# Reading the surface of an HxlR-type helix-turn-helix protein

A lone phenylalanine stands out among the arginines, alanines, tyrosines and prolines of this binding site. It belongs to our target, an HTH hxlR-type domain-containing protein from Actinomycetota, which we pair with a 93-residue minibinder. Every structure and binding change here comes from a computational model's assessment of the interface, not from measurement.

Target sequence: MTSPHAFPLAELPGRPCPIAAALEIVGERWALLVIREIALGATHFTDIVRGTGAPRDRIAARLKALENADVVTRSQYQSAPPRYEYRLTASGEALIPVLDALLAWGKAHAVALDDPDRQRRYPSMTKSKDKR

Starting binder: MKTEKQKFAALVKALAIFKLEKGYLSKETFREELGEDLGLSEDTEITPESVREMDFEGLSDAALAEIYDFLSYFDLDDDEYAEVYEIAEELLQ

This is the structural model for those sequences.
């Protein structure tokens, strides 16, 4: 079953590559960090802004793009004024192992060895398949 | 007497003006997300004052709804929405 936002690889620049198609969706600055915050339990816009440290308008633009790609969905919980909650779709949840890999890589290669937060863990984001 | 479209266009315009004034929305993001629908030229100045002069009522219903949808991703608190409604009322005078 094809994704509703499938790219014809020939229309993307460079060699035909599913990584390039993925980056069209999650390759903008802040996009993976928005997904991280929702995976960590953020549901409201202000929580996502606070957790990413990004400008509000960039977060709004990222949420719009991620919703259009069916990575994030929103639902209205108040009508006057309108207020929304955000969730990952099944497609968005499939990106959690990608975030886990980036975390491991960042710990090993991008963070100073003596940083007091280098080993900080966020268990609510890690998908656990560790059944006894 | 104002139509429902005129009221909605005023609300959408007020949201954009308020967010520009607060610095929640940059002129660059305004151009990226609203500029094509509003028919902005590359040299159009984008400020809270210039937006007051833009023709949101002349937009198609679909274009106005798309702009509202983008602006709806931002949360504002109750006091901030009250300011938006005050701006919208001024625009409808």
């Amino acid at each position: 079953m094809t994704s509703p936002h499938a790219f014809p690889l020939a229309e993307l620049p460079g060699r035909p590559c599913p990584i390039a198609a993925a980056l069209e969706i999650v390759g903008e600055r802040w996009a993976l960090l928005v997904i991280r915050e929702i995976a960590l339990g953020a549901t409201h816009f202000t929580d996502i802004v606070r957790g990413t440290g990004a400008p509000r308008d960039r977060i709004a633009a990222r949420l719009k793009a991620l919703e259009n790609a069916d990575v994030v969905t929103r639902s209205q919980y108040q009508s006057a004024p309108p207020r929304y909650e955000y969730r990952l779709t099944a497609s968005g949840e499939a990106l959690i192992p990608v975030l886990d890999a980036l975390l491991a890589w960042g710990k090993a290669h991008a963070v100073a060895l003596d940083d007091p937060d280098r080993q900080r863990r966020y268990p609510s984001m890690t998908k656990s398949k560790d059944k006894r | 007497m104002k139509t429902e479209k005129q009221k909605f266009a005023a609300l959408v315009k007020a949201l954009a003006i308020f967010k520009l004034e607060k610095g929640y929305l940059s002129k660059e993001t305004f151009r990226e997300e609203l500029g094509e629908d509003l028919g902005l030229s590359e040299d159009t100045e984008i400020t809270p004052e210039s937006v007051r002069e833009m023709d949101f009522e002349g937009l198609s219903d679909a274009a106005l709804a798309e702009i509202y949808d983008f602006l709806s991703y931002f949360d504002l608190d109750d006091d901030e929405y009250a300011e938006v409604y005050e701006i919208a009322e001024e625009l409808l005078q």

Each design edits the incumbent, the best binder so far, and edits carry forward only when a design replaces it.

## The charged edges

Problem: Does Asp78Gly sacrifice predicted binding strength?

Solution: Yes, predicted strength drops. The binder's Asp78, in helix 5, forms a salt bridge with target Arg83. Glycine only grazes target Pro81, so the missing charge pair is the likely cost.

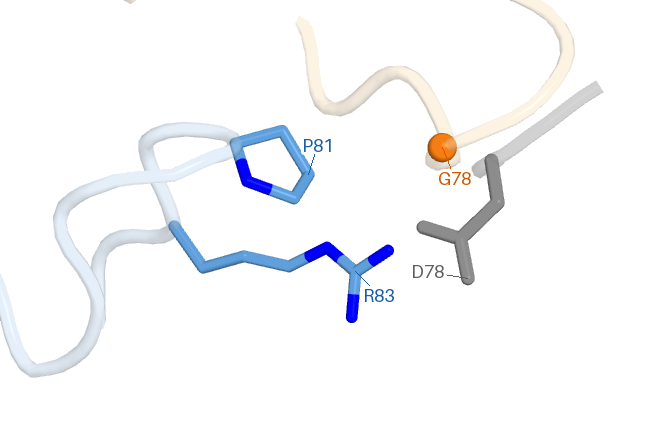
Asp78Gly near target Pro81 and Arg83, with the old side chain gray, the new orange and target residues blue. Each close-up shows one of several predicted models, with close polar atoms joined by dashes; only those that persist from model to model count as bonds in the text.

Problem: Is Ser26Thr + Thr29Ile predicted to bind less well than the incumbent?

Solution: Yes, much weaker binding is predicted. Binder position 26 keeps its hydrogen bonds to target Asp57, but Ile29 merely rests against target Asp57 and Arg58, where threonine hydrogen-bonded to both. Binder Glu32 also loses its bridge to Arg58. This charged patch probably prefers polar partners, though neither edit is tested alone.

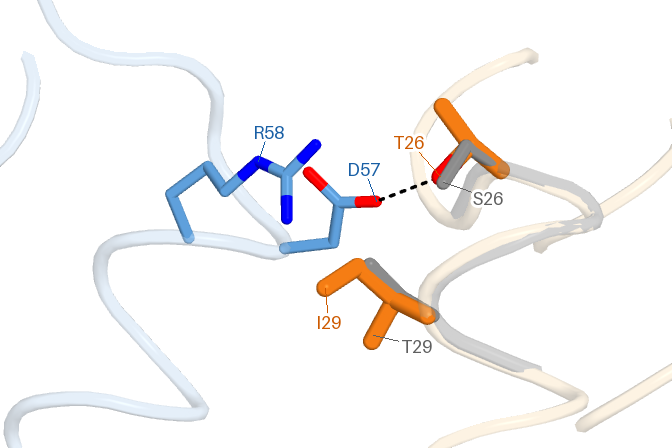
Ser26Thr + Thr29Ile beside target Asp57 and Arg58.

## The central patch and its neighbors

Problem: Phe74Ile: keep or toss, binding-wise?

Solution: Keep; predicted binding improves greatly, making this the incumbent. Both side chains at this binder loop position touch target Phe45, Arg56, Asp57 and Ala60, and binder Tyr81 now reaches target Pro82. Such similar contacts hardly explain the gain; perhaps a compact, branched hydrophobe fits better than a ring.

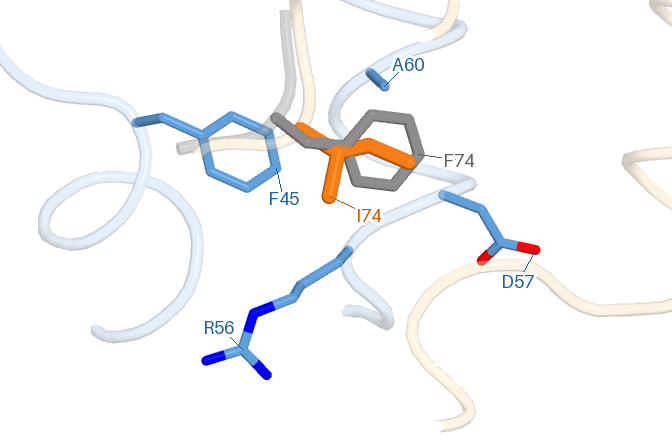
Phe74Ile among target Phe45, Arg56, Asp57 and Ala60.

Problem: I need a binder at least as good as the incumbent. Does Leu15Tyr clear that bar?

Solution: Yes, it roughly matches it in the prediction, but is not adopted. Leu15, in binder helix 1, has no lasting target contact, and tyrosine only brushes target Pro82. Binder Tyr81 gains target Ala80, while binder Ser72 loses target Arg74 and Tyr84.

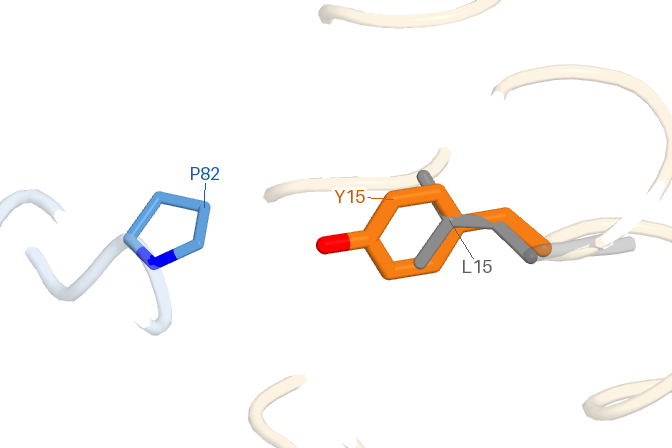
Leu15Tyr near target Pro82.

Problem: What's the binding verdict on Tyr24Met + Tyr73Met?

Solution: Unfavorable: weaker predicted binding. At binder loop position 24, methionine gives up packing against target Arg56 and a backbone hydrogen bond with Asp57. In binder helix 4, Met73 retains much of tyrosine's packing but loses target Ala60 and the hydrogen bond to Glu67. Either edit could be responsible.

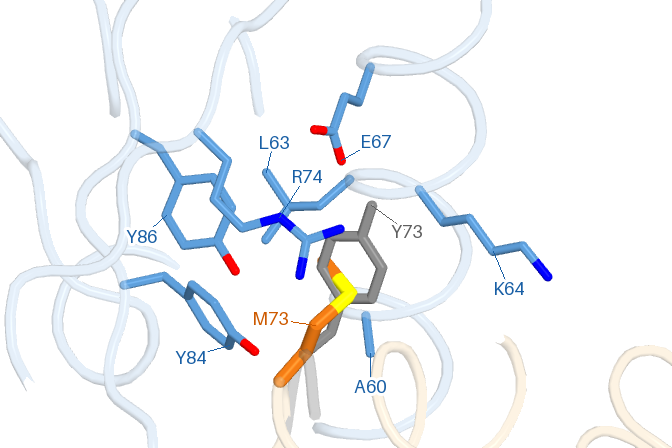
Tyr73Met among target Ala60, Leu63, Lys64, Glu67, Arg74 and Tyr86.

Problem: Does Leu76Tyr + Asp77Gln sacrifice modelled binding strength?

Solution: Yes, the predicted loss is large. In the incumbent's loop, Leu76 hydrogen-bonds to target Arg83 through its backbone, and Asp77 skims the same arginine. The edited binder cannot be placed reliably, so no new contacts explain the loss.

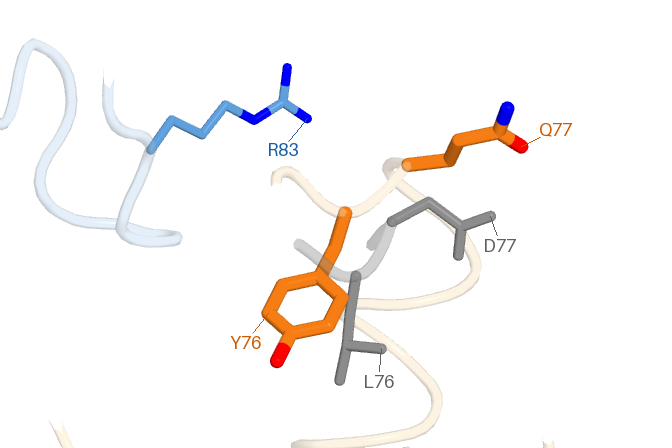
Leu76Tyr + Asp77Gln near target Arg83.

Problem: Is Ile74Thr + Asp75Glu expected to bind less well than the incumbent?

Solution: Yes, far weaker binding is expected. Binder Thr74 holds only target Phe45, losing Arg56, Asp57 and Ala60. Binder Glu75 keeps Phe45 and adds target Thr46 and Arg83, while binder Ser72 loses its bond to target Arg74. A smaller, polar residue probably fills isoleucine's place poorly, although the glutamate may share the blame.

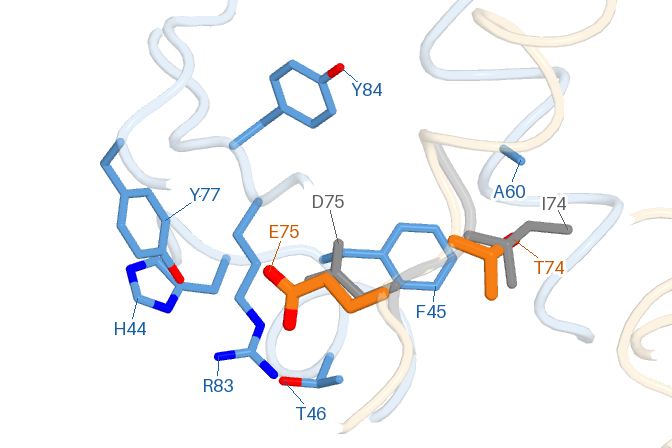
Ile74Thr + Asp75Glu with target Phe45, Thr46, Ala60 and Arg83.

## Around the target's helix and strands

Problem: Tyr24His + Asp77Trp: keep or toss?

Solution: Toss; modelled binding worsens. Binder His24 preserves tyrosine's contacts with target Arg56 and Asp57. Binder Trp77, like the aspartate, only grazes target Arg83, and now Pro81 too. Binder Ser72 loses target Arg74 and Tyr84, but that also happens harmlessly with Leu15Tyr, so the cause is unclear.

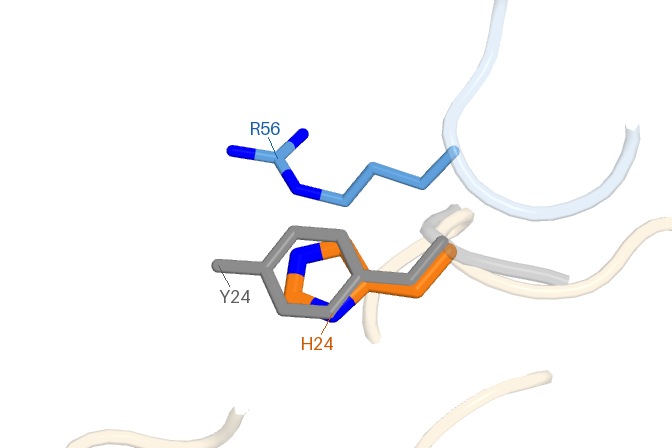
Tyr24His beside target Arg56.

Problem: I need to at least match the incumbent. Does Ser72Tyr manage that?

Solution: No, it is predicted to fall short. Ser72, in binder helix 4, hydrogen-bonds to target Arg74 and lies against Tyr84. Tyrosine instead meets target Pro82, which binder Tyr81 gives up. The ring may be too bulky for serine's niche, and a new bridge from binder Asp75 to target Arg83 does not compensate.

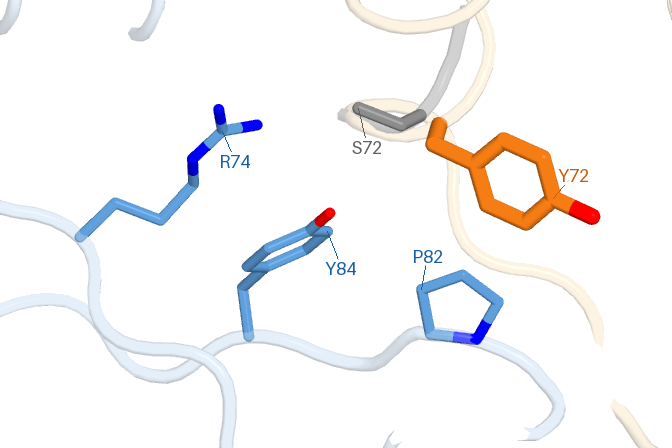
Ser72Tyr with target Arg74, Pro82 and Tyr84.

Problem: What's the binding verdict on Phe70Tyr + Leu76Val?

Solution: Indifferent: no real predicted change, so the incumbent stays. Tyr70, in binder helix 4, still covers target Ala60 and Ala61, adding Lys64 and a hydrogen bond to Asp57's backbone. Binder Val76 keeps the backbone bond to target Arg83 and adds Pro81. Losses may offset these gains: binder Thr29 and Glu33 drop their polar links to target Arg58 and Lys64, respectively.

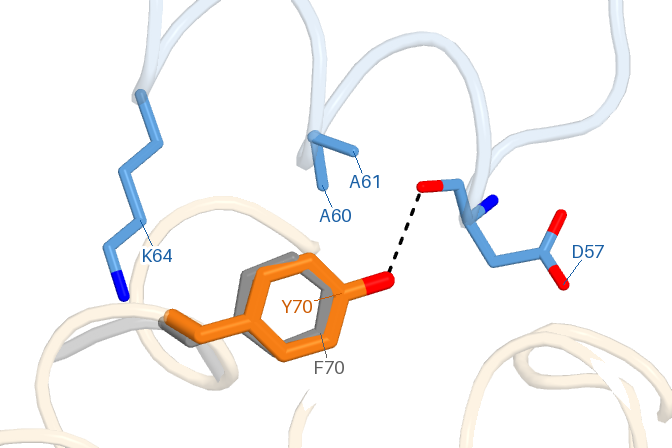
Phe70Tyr with target Asp57, Ala60, Ala61 and Lys64.

## The scaffold and the rim

Problem: Does Met1Gly + Leu34Asn sacrifice computed binding strength?

Solution: No, predicted strength improves, and both edits join Phe74Ile in the incumbent. Neither position, at the binder's N-terminus and in helix 2, steadily touches the target before or after. Binder Asp75 gains a salt bridge with target Arg83, and binder Ile74 loses target Arg56. The benefit is presumably indirect and cannot be assigned to either edit.

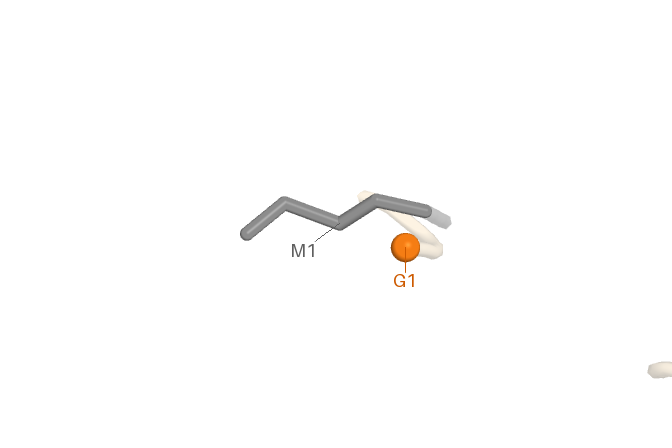
Met1Gly, with no target residue near enough to draw.

Problem: Is weaker binding predicted for Tyr24Leu + Tyr81Ala than for the incumbent?

Solution: Yes, predicted binding is much weaker. Binder Leu24 still touches target Arg56 but lacks the backbone bond with Asp57. In binder helix 5, Ala81 keeps target Pro81 but loses Pro82, and binder Asp75 loses its bridge to target Arg83. Aromatic rings stack well against prolines, so both edits plausibly contribute.

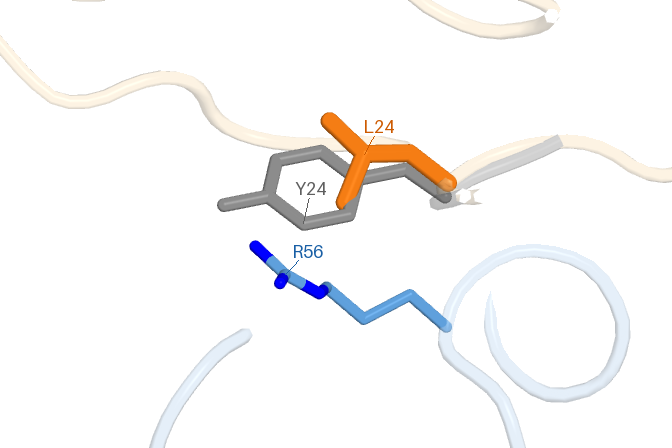
Tyr24Leu beside target Arg56.

## Helix 4 and its surroundings

Problem: Asp69Glu: keep or toss, binding-wise?

Solution: Either. Computed binding is about the same, and the incumbent stays. Asp69, in binder helix 4, forms a salt bridge with target Arg74, which the longer glutamate scarcely contacts. That bridge appears dispensable.

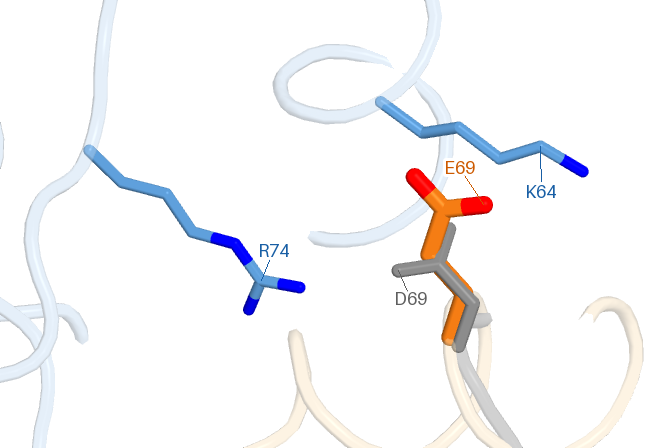
Asp69Glu near target Lys64 and Arg74.

Problem: I need a binder no worse than the incumbent. Does Ser26Arg + Ser72Tyr qualify?

Solution: No, it falls far short in the prediction. Binder Arg26 keeps the backbone bond to target Asp57, trades serine's side-chain bond for a salt bridge and touches target Pro55, but brings positive charge close to target Arg58. Binder Tyr72 again swaps target Arg74 for Pro82. That edit already hurts alone, and repulsion may add to the damage.

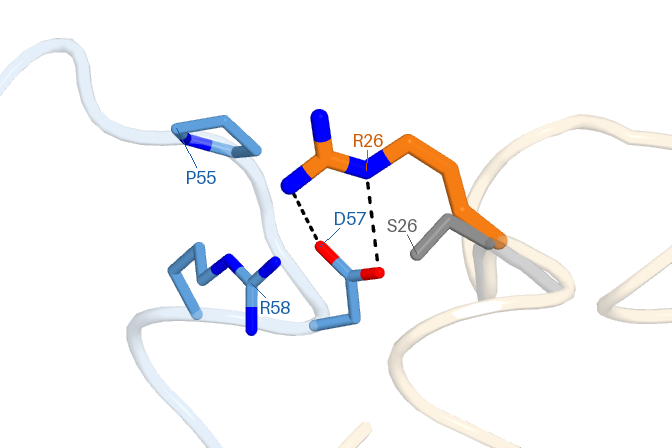
Ser26Arg with target Pro55, Asp57 and Arg58.

Problem: What's the binding verdict on Leu15Arg + Ser72Thr?

Solution: Unfavorable: weaker modelled binding. Binder Arg15 brushes target Pro81 and Pro82, where leucine had no steady contact. Binder Thr72 keeps the hydrogen bond to target Arg74 and adds Tyr84. These contacts do not explain the decline.

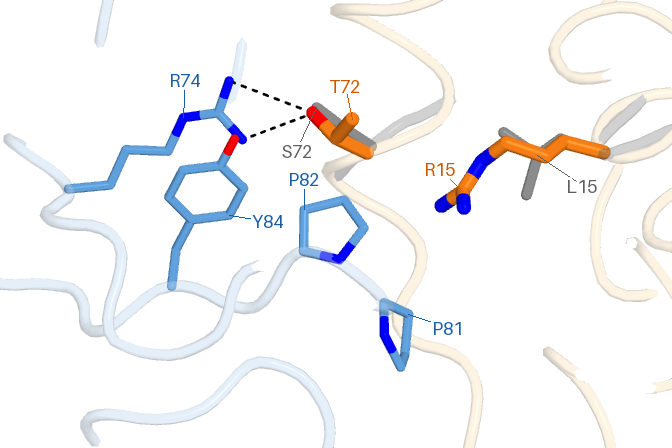
Leu15Arg + Ser72Thr with target Arg74, Pro81, Pro82 and Tyr84.

Problem: Does Tyr73Ser sacrifice modelled binding strength?

Solution: Yes, predicted strength falls. Binder Tyr73 nestles among target Ala60, Leu63, Lys64, Arg74 and Tyr86 and hydrogen-bonds to Glu67. Serine makes only glancing contacts, and neighboring interactions shift, including loss of the bridge from binder Asp75 to target Arg83. The ring probably both fills the space and carries the hydroxyl within reach.

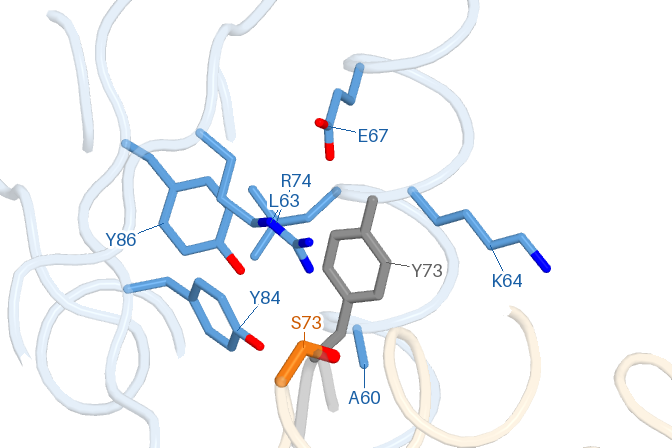
Tyr73Ser among target Ala60, Leu63, Lys64, Glu67, Arg74 and Tyr86.

## The whole interface

The best design overall is Met1Gly + Leu34Asn + Phe74Ile, with a confidently modelled interface and far better predicted binding than the start.

Final binder: GKTEKQKFAALVKALAIFKLEKGYLSKETFREENGEDLGLSEDTEITPESVREMDFEGLSDAALAEIYDFLSYIDLDDDEYAEVYEIAEELLQ

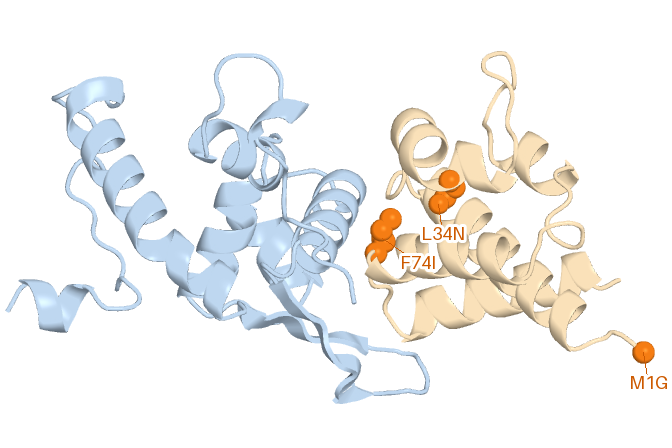
The final complex, with the target pale blue, the binder pale orange and side chains that differ from the start as orange spheres.

At the center, the predictions favor a compact hydrophobe, isoleucine, at binder position 74 against target Phe45 and Ala60, and tyrosine at 73 reaching target Glu67. Binder position 70 appears to accept either phenylalanine or tyrosine, and 72 does best as a small serine.

At the edges, they favor an acidic residue at binder position 78 facing target Arg83. Paired edits suggest, less firmly, small polar residues at binder positions 26 and 29 for target Asp57 and Arg58, tyrosines at binder positions 24 and 81, and Gly1 with Asn34 in the scaffold.

They disfavor shrinking binder position 73, putting a ring at 72 or removing the side chain at 78. On paired evidence, they also warn against a polar residue at 74, enlarging 76 and 77 together, and placing positive charge beside target Arg58.